# YtzH-like protein and a nanobody: reading an interface edit by edit

Target, a YtzH-like family protein from Bacillaceae (possibly one domain of it): MPINEKHKLSLLVDILKNQVEQQYMTTDEYDQISRLTSSLLHEGNLDQTLKQTFTSIQEQHYGNAHHFNQNDVEHWVETIQQYQSNDNNS

Starting binder, a nanobody: QVQLQESGGGLVQAGGSLRLSCAASGIILGIANAAWYRQTPGKQRERIAIIWRDGYTGYVDSVKGRFTISRDDAKNTMYLQMNSLIPEDTAVYYCNLGRAGYSGIERFWGRGTQVTVSS

Predicted complex (target, then binder):
Amino acid sequence: MPINEKHKLSLLVDILKNQVEQQYMTTDEYDQISRLTSSLLHEGNLDQTLKQTFTSIQEQHYGNAHHFNQNDVEHWVETIQQYQSNDNNS
Amino acid sequence: QVQLQESGGGLVQAGGSLRLSCAASGIILGIANAAWYRQTPGKQRERIAIIWRDGYTGYVDSVKGRFTISRDDAKNTMYLQMNSLIPEDTAVYYCNLGRAGYSGIERFWGRGTQVTVSS
């Protein structure tokens, strides 16, 4: 993964972790997640697991204003972090 | 199979401290999110502290500054240090692991340990 996209991914993970920890999300954070996932989805050659994860985030964003399912958010974070662990070691 | 066993609960005076332990078998703590939950009768179980796979920790406001979650990977054990306890901390405390599964987060739960804080 390119370095710029690694930074975007880390930022996305930080925001999602905060939502899990605090059990709420501001409108700005909610919108920032949408913008970050849209930017990351424009990356060519995106890993399929990440593509599925970002697509799931986008789908829930459009279908449920300002309310992500807490279990889904934790699942998204864990999935991304498994990828980050493997990508760094490859 | 995955087994989680809490210990360290009991009766303590307000202002006191307790340290909870969660020993895991059948799973490595470092490959999952680990968390402490608590539940009082008639209420939903709530997550109060989490330690992520990368070691980053988070807390709900009601325990921030008083409780500390930690993980000892060599012992495959998670801890919750609870300081400055108040009667409102009285609850059954559960350890939980969350791991990414095929269609969502897989959760593994301990049996729970009672903490009672007397005024």

Everything here, structures and outcomes alike, was computed; no assay was run. Residues are numbered sequentially along each chain shown.

The modelled site is mostly helical and rich in charge. The target offers Glu21, Glu74 and Glu78 as acids, Lys17 as a base, and Val20 and Val77 as a small greasy patch, with Asn71, His75, Gln81 and Gln82 around them.

In the starting model, the binder's framework Arg47 paired with the target's Glu74 and packed on Val20. In CDR2, Trp52 covered Lys17, Val20 and Val77 and hydrogen-bonded to Glu21, while Arg53 and Asp54 formed salt bridges with Glu78 and Lys17. In CDR3, Ala100 and Ile105 packed on the helix, Gly101 used its backbone to reach His75, and Arg107 held Asn71 and Glu74.

Each mutant below was built on the running best and compared with it.

## R53T and I105V

This mutant shortened two contact residues. Arg53 in CDR2 had a salt bridge with the target's Glu78 and lay against Gln81; Ile105 in CDR3 packed on Asn71, Glu74 and His75. Threonine is small and uncharged, and valine is one carbon shorter than isoleucine.

The predicted effect was strongly negative, and the starting design stayed the running best. The model could no longer place the binder with confidence, so there were no new contacts to read. Losing the charge opposite Glu78 may have contributed, but the pair can't be separated here.

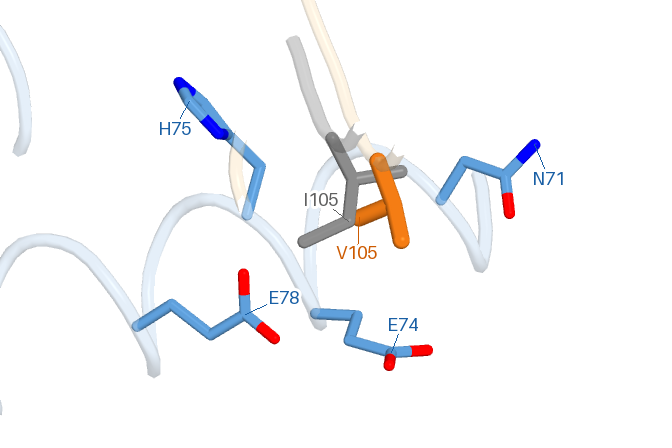
I105V in close-up, with the old side chain gray, the new one orange, and the target's Asn71, Glu74, His75 and Glu78 blue. Here and below, any dashes link polar atoms that lie close in one sampled model; the discussion ignores those that don't recur across predictions.

## Y59F and R107I

Tyr59, late in CDR2, made a hydrogen bond to the target's Gln22 through its backbone. Arg107 in CDR3 hydrogen-bonded to Asn71 and formed a salt bridge with Glu74. Phenylalanine removes only a hydroxyl, whereas isoleucine replaces a charged side chain with a greasy one.

Together they were predicted to be highly damaging, and neither was kept. No reliable placement came back. The likelier culprit is R107I, since isoleucine can't answer Glu74's charge, though the mutant doesn't prove it.

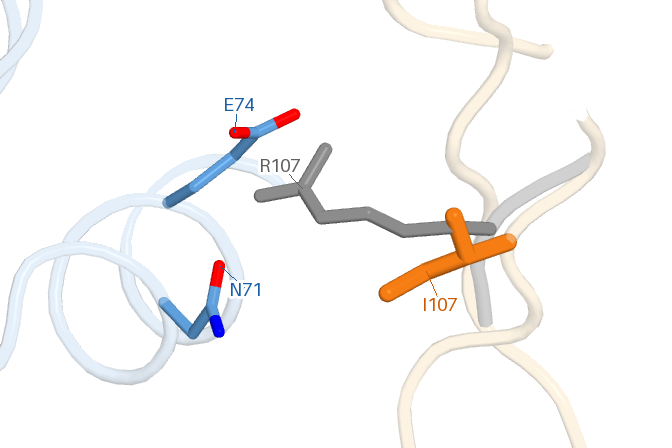
R107I laid onto the earlier design's pose, near the target's Asn71 and Glu74.

## R53S, D54L and A100L

Three contact positions changed at once. Arg53 paired with Glu78, and its CDR2 neighbor Asp54 paired with Lys17 and hydrogen-bonded to Gln81. Ala100 in CDR3 packed on Glu78. The replacements took away both CDR2 charges and put a bulkier leucine in CDR3.

The predicted effect was again strongly negative, with the binding pose left uncertain, so the starting design remained the running best. Leucine can't pair with Lys17, which is a plausible part of the loss. How much each replacement contributed is unknown.

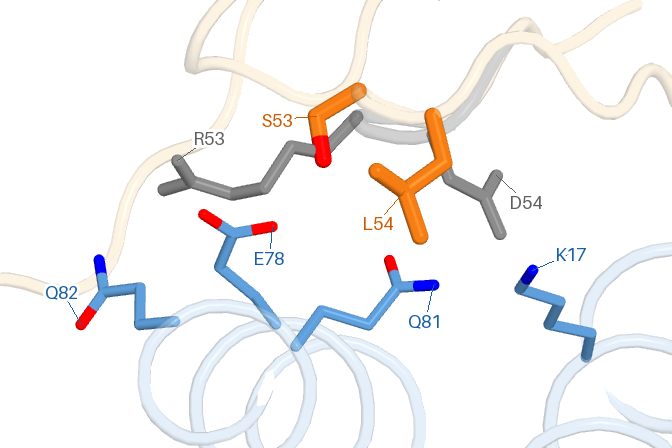
D54L and R53S laid onto the earlier design's pose, near the target's Lys17, Glu78, Gln81 and Gln82.

## Y56K

Tyr56 sat in CDR2 at the edge of the interface, only grazing the target's Lys17 and Glu21. Lysine swapped its aromatic ring for a flexible, positively charged chain.

This single replacement was predicted to be advantageous, and Y56K was carried forward in the new running best. Lys56 formed a salt bridge with Glu21, while the backbone bond from Tyr59 to Gln22 disappeared. Placing a positive charge beside an acid probably explains the gain.

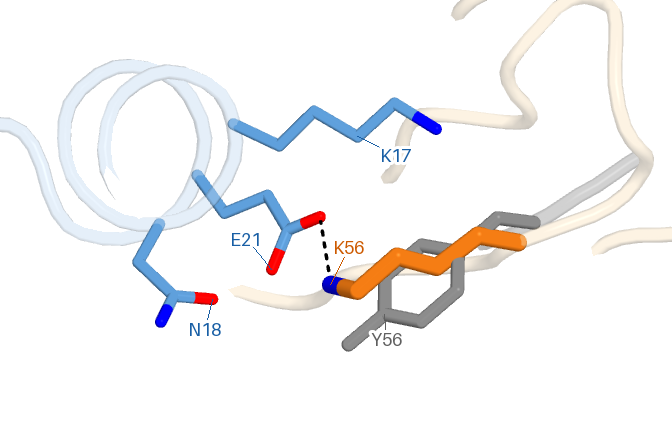
Y56K in close-up, with the target's Lys17, Asn18 and Glu21.

## W52V, G101Y and G104P

Trp52 in CDR2 spread over the target's Lys17, Val20 and Val77 and hydrogen-bonded to Glu21. In CDR3, Gly101 made a backbone hydrogen bond to His75, and Gly104 came only loosely near that histidine. The mutant put a small side chain at 52, a large one at 101 and a rigid proline at 104.

The combination was predicted to be severely damaging, and the running best was unchanged. The binder had no dependable placement. Valine offers much less surface than tryptophan and no hydrogen-bonding side chain, which may be one cause, but the two glycine replacements are equally open to suspicion.

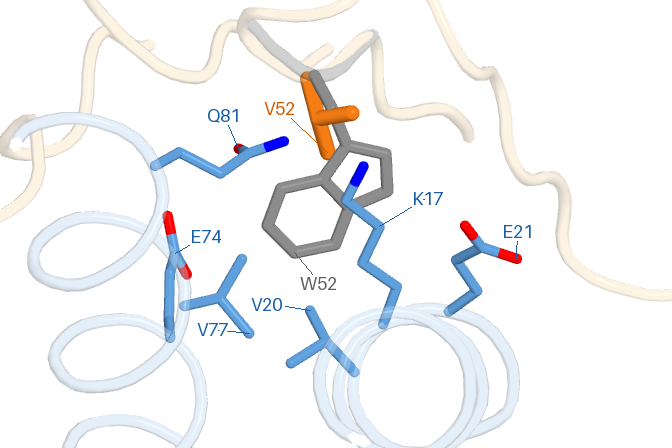
W52V laid onto the earlier design's pose, near the target's Lys17, Val20, Glu21, Glu74 and Val77.

## R53Y and A100N

By now Arg53 touched Gln82 as well as Gln81, alongside its salt bridge with Glu78. Ala100 still packed on Glu78. Tyrosine brought an aromatic ring to CDR2, and asparagine a larger, polar side chain to CDR3.

For this pair the predicted effect was strongly negative, so both were dropped. The model lost its confident pose. Tyrosine has size but no positive charge to offer Glu78, a possible reason that leaves the share of A100N unsettled.

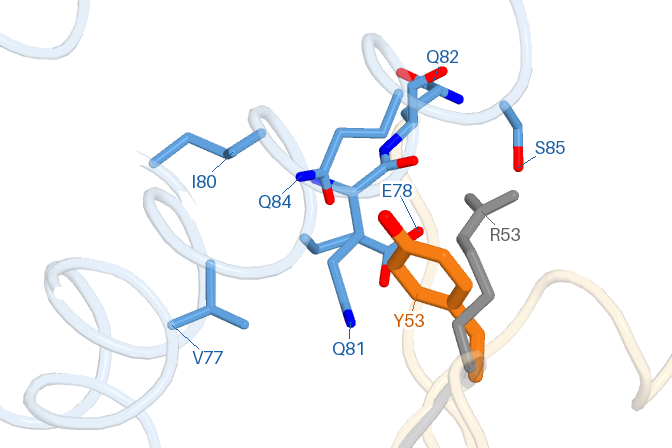
R53Y laid onto the earlier design's pose, near the target's Glu78, Gln81 and Gln82.

## I105V

Here the CDR3 replacement was tried alone. Ile105 packed on the target's Asn71, Glu74 and His75.

On its own, I105V was predicted to be damaging, though less so than the mutant that paired it with R53T. Isoleucine stayed. Val105 kept Glu74 and His75 but lost Asn71, while Lys56 gained a hydrogen bond to Asn18. The smaller side chain probably filled the site less well, and the new bond elsewhere didn't make up for it.

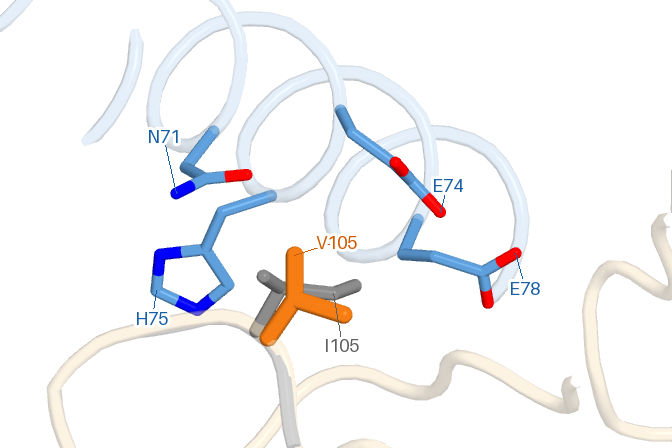
I105V in close-up, with the target's Asn71, Glu74, His75 and Glu78.

## A32V, K56Y and A100S

Ala32 in CDR1 lay at the fringe near the target's Glu78. Lys56 held its salt bridge with Glu21, and Ala100 packed on Glu78. This mutant enlarged position 32, returned 56 to tyrosine and gave 100 a hydroxyl.

The result was predicted to be highly damaging, and none of the three was adopted. Tyr56 packed on Lys17 and Glu21 but had no salt bridge, and Val32 had no steady contact. Ser100 gained a hydrogen bond to His75, yet Gly101 lost its own bond there. Arg53 let go of Gln81, and Ile105 of Asn71. Losing the charge at 56 fits the direction of the Y56K result, but it needn't account for the whole drop.

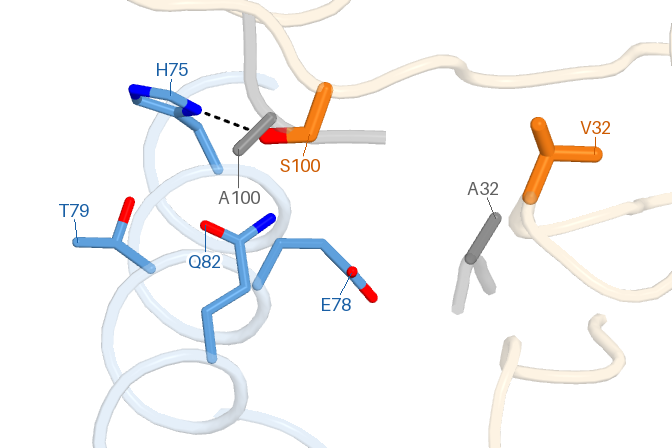
A100S and A32V in close-up, with the target's His75, Glu78, Thr79 and Gln82.

## I50V, R53Y and D54H

Ile50 skirted the target's Val20 and Glu21. Arg53 paired with Glu78 and packed on Gln81 and Gln82, and Asp54 held Lys17 through a salt bridge. The edits trimmed the first and replaced both charged residues with aromatic ones.

The predicted effect was strongly negative, and the running best stood. No trustworthy pose emerged. Histidine lacks the negative charge that aspartate offers Lys17, so D54H may have hurt, but R53Y changed beside it.

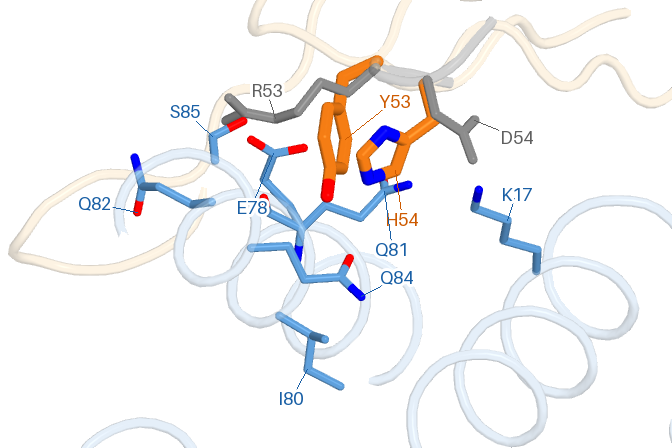
R53Y and D54H laid onto the earlier design's pose, near the target's Lys17, Glu78, Gln81 and Gln82.

## R53K, T57A and I105L

These were gentler replacements. Lysine kept the positive charge at 53, alanine trimmed Thr57, which only brushed Glu21, and leucine kept the greasy character of Ile105 in a different shape.

Even so, the mutant was predicted to be damaging, and it was set aside. Lys53 preserved the salt bridge with Glu78 but lost the packing on Gln81 and Gln82. Leu105 lost Asn71, as valine had, and Ala57 behaved much like threonine. Reduced packing at 53 and 105 is a reasonable explanation, with the split between them unknown.

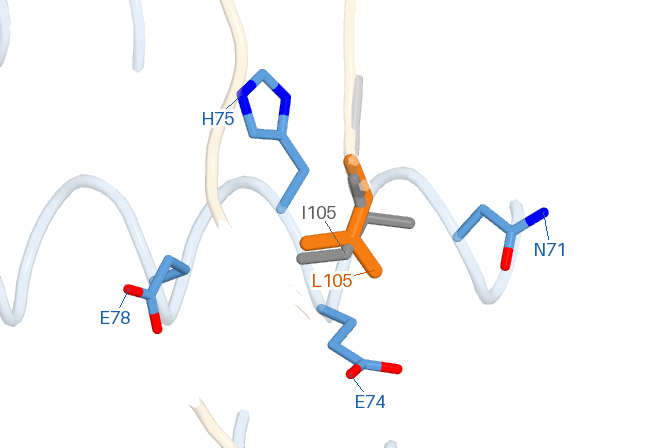
I105L in close-up, with the target's Asn71, Glu74, His75 and Glu78.

## A32I and G58T

Ala32 in CDR1 and Gly58 in CDR2 both sat at the margins, near the target's Glu78 and Glu21 respectively. Each received a larger, branched side chain.

The pair was predicted to be severely damaging, so both original residues remained. Thr58 did pack on Val20 and Glu21, and Lys64 formed a salt bridge with Glu21. In exchange, Arg47 lost its bond to the backbone of Val20, and Trp52 and Lys56 both lost their hold on Glu21. Added bulk at 58 may have displaced these neighbors, though A32I changed too.

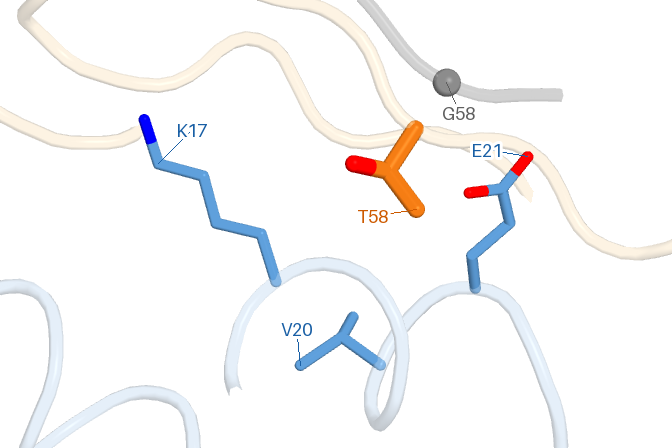
G58T in close-up, with the target's Lys17, Val20 and Glu21.

## I31Y, W52Y and I105V

Ile31 in CDR1 just reached the target's Glu78. Trp52 covered Lys17, Val20 and Val77 and bonded to Glu21, and Ile105 packed on Asn71, Glu74 and His75. Tyrosine kept an aromatic ring at 52, but a smaller one.

The predicted effect was strongly negative; the running best didn't change. The binder could not be placed with confidence. I105V was already unfavorable alone, and less aromatic surface at 52 may have added to it, but I31Y can't be excluded.

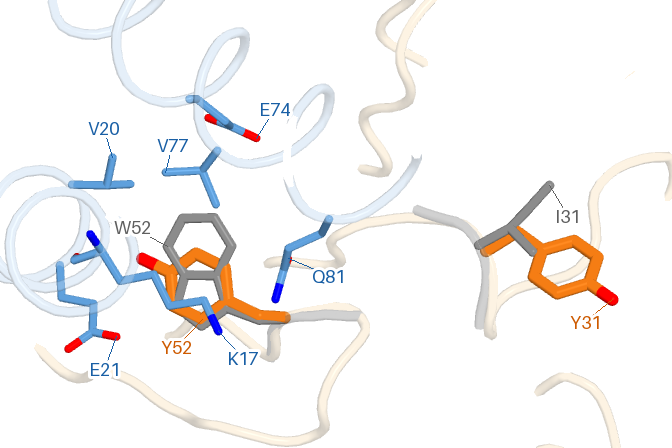
W52Y and I31Y laid onto the earlier design's pose, near the target's Lys17, Val20, Glu21, Glu74 and Val77.

## G58I

This mutant tested bulk at position 58 alone. Gly58 had no side chain and only skimmed the target's Glu21.

The replacement was predicted to be damaging, and glycine was retained. Ile58 packed on Lys17 and Glu21, but the Glu21 bonds from Trp52 and Lys56 vanished, as did Arg47's bond to the backbone of Val20. Arg47 picked up Gln70, and Asn33 picked up Glu78. The same three losses appeared with G58T, which suggests that a larger side chain here disturbs better contacts nearby.

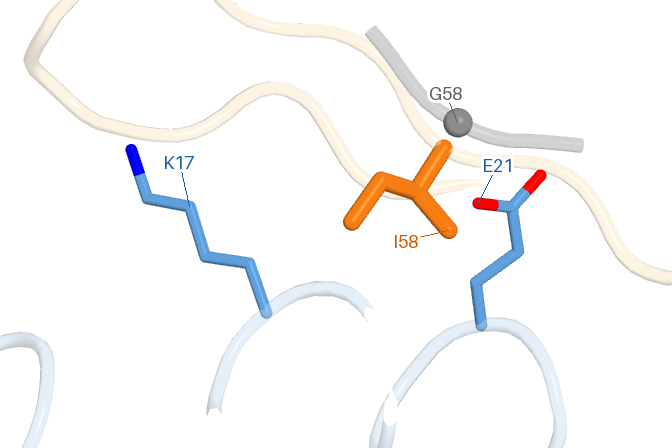
G58I in close-up, with the target's Lys17 and Glu21.

## S103Y and G104N

Ser103 and Gly104 lay side by side in CDR3, both in marginal contact with the target's His75. Tyrosine added a large aromatic group, and asparagine a polar side chain where there had been none.

The pair was predicted to be advantageous, and both replacements joined the running best. The contacts don't explain why: Tyr103 and Asn104 touched His75 as lightly as before. An effect on the loop itself is possible, but nothing in the model shows it.

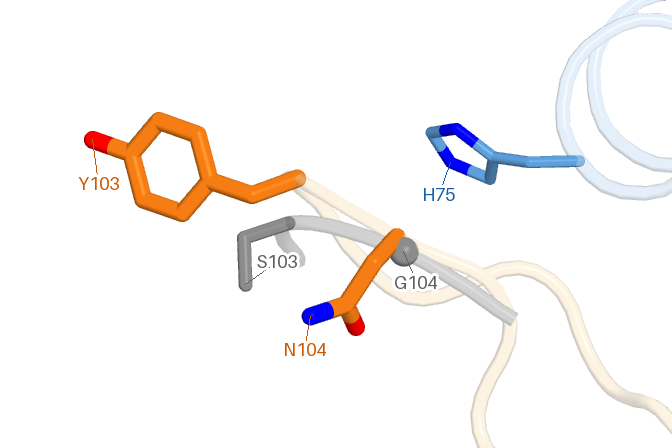
S103Y and G104N in close-up, with the target's His75.

## A100F, Y102M and Y103V

All three changes fell in CDR3. Ala100 packed on the target's Glu78, Tyr102 hovered near Gln52 and His75, and the recently added Tyr103 was close to His75. Phenylalanine was much larger than alanine, while the other two replacements removed aromatic rings.

The predicted effect was strongly negative, and the running best was kept. No confident arrangement survived. Crowding from phenylalanine at 100 is one possibility, but it can't be isolated.

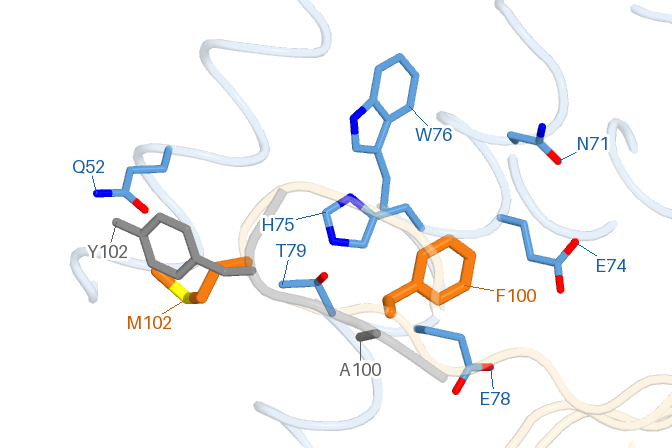
A100F and Y102M laid onto the earlier design's pose, near the target's Gln52, Asn71, Glu74, His75 and Glu78.

## G58N, A100N and R107Y

Gly58 passed close to the target's Glu21, Ala100 packed on Glu78, and Arg107 bound Asn71 and Glu74. The mutant enlarged the first two positions and replaced the arginine with an uncharged aromatic.

It was predicted to be highly damaging, and all three were rejected. The pose again became unreliable. Tyrosine can't form Arg107's salt bridge with Glu74, which is consistent with the earlier R107I mutant, although both came with other changes.

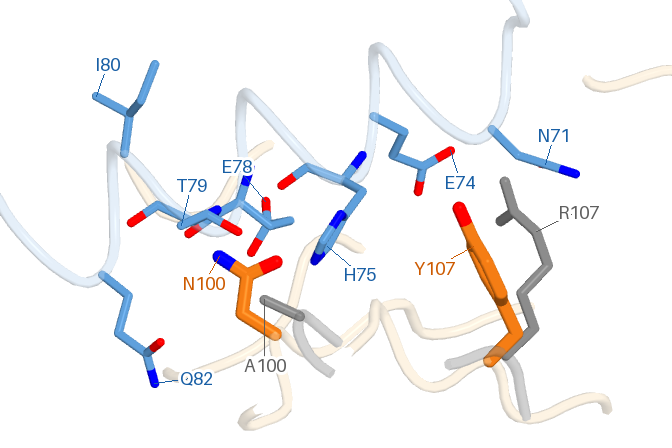
A100N and R107Y laid onto the earlier design's pose, near the target's Asn71, Glu74, His75 and Glu78.

## N33V, R53S and Y102K

Asn33 in CDR1 hydrogen-bonded to the target's Glu74 and packed on Glu74 and Glu78. In the current model, Arg53 packed on Gln81 and Gln82 without a listed salt bridge. Tyr102 lay loosely by Gln52 and His75.

Together the three were predicted to be advantageous and became part of the running best. Ser53 hydrogen-bonded to Glu78 and Gln81, with a further backbone bond to Glu78. Val33 still packed on Glu78, Trp52 added Glu74, and Lys102 barely met His75. A small polar residue at 53 seems to suit this acid and amide, but the gain belongs to the set.

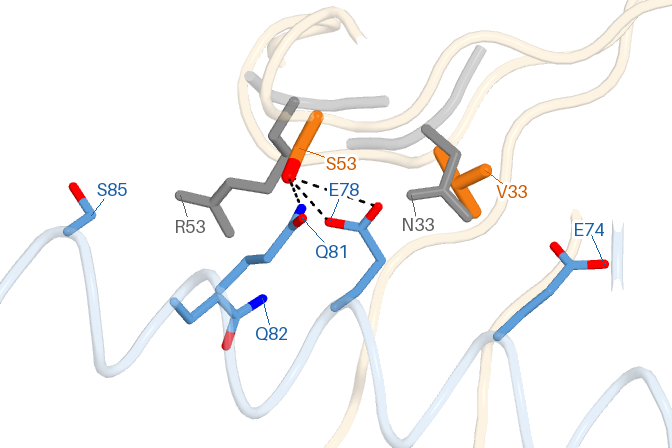
R53S and N33V in close-up, with the target's Glu74, Glu78, Gln81 and Gln82.

## T57P, A100F and N104K

Thr57 skimmed the target's Glu21, Ala100 packed on Glu78, and Asn104 made slight contact with His75. The replacements brought a rigid proline, a large aromatic and a positive charge.

The predicted effect was strongly negative, and none was carried forward. Phe100 packed widely, on His75, Glu78, Thr79 and Gln82, and Lys104 gained a backbone bond to His75. But Lys56 lost its salt bridge with Glu21, and Ile105 lost Asn71. More contact at 100 evidently didn't offset the rest, and the cause can't be assigned to one edit.

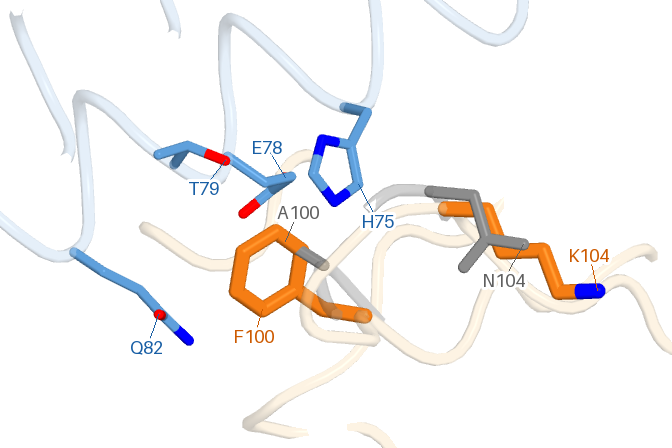
A100F and N104K in close-up, with the target's His75, Glu78, Thr79 and Gln82.

## The overall best

The best design was the N33V, R53S and Y102K mutant, which also carried Y56K, S103Y and G104N. It was predicted to be far better than the start, with a confident modelled interface.

Final binder: QVQLQESGGGLVQAGGSLRLSCAASGIILGIAVAAWYRQTPGKQRERIAIIWSDGKTGYVDSVKGRFTISRDDAKNTMYLQMNSLIPEDTAVYYCNLGRAGKYNIERFWGRGTQVTVSS

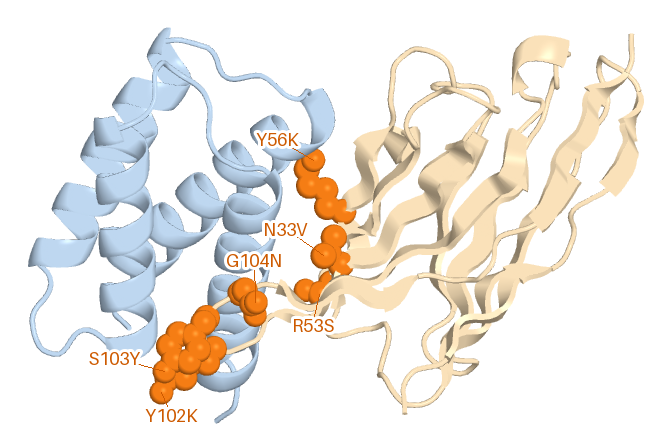
The whole final complex, with the target pale blue, the binder pale orange, and the side chains that differ from the start shown as orange spheres.

## What this target wants from a binder

The predictions favor matching the target's charges. Lys56 facing Glu21 is the clearest case, because Y56K was tested alone. Arg47 and Arg107 facing Glu74, and Asp54 facing Lys17, look equally sensible. Still, Arg47 was never replaced, and the failures at 54 and 107 always involved other edits.

Trp52 suits the patch formed by Lys17, Val20 and Val77; both smaller replacements failed, but in company. Ile105 is better supported: valine alone was unfavorable, and leucine did no better in a combination. At 53, serine works in the final set, although it also appeared in a failed one, while tyrosine failed in both its combinations. Valine is acceptable at 33 in the final context.

Position 58 is best left as glycine, since isoleucine alone cost contacts with Glu21. Small residues also look prudent at 100 and 101: every replacement there sat in a losing mutant, though none was tested alone. The general caution is that new contacts at the edge are a poor trade for the charged and packed contacts at the center.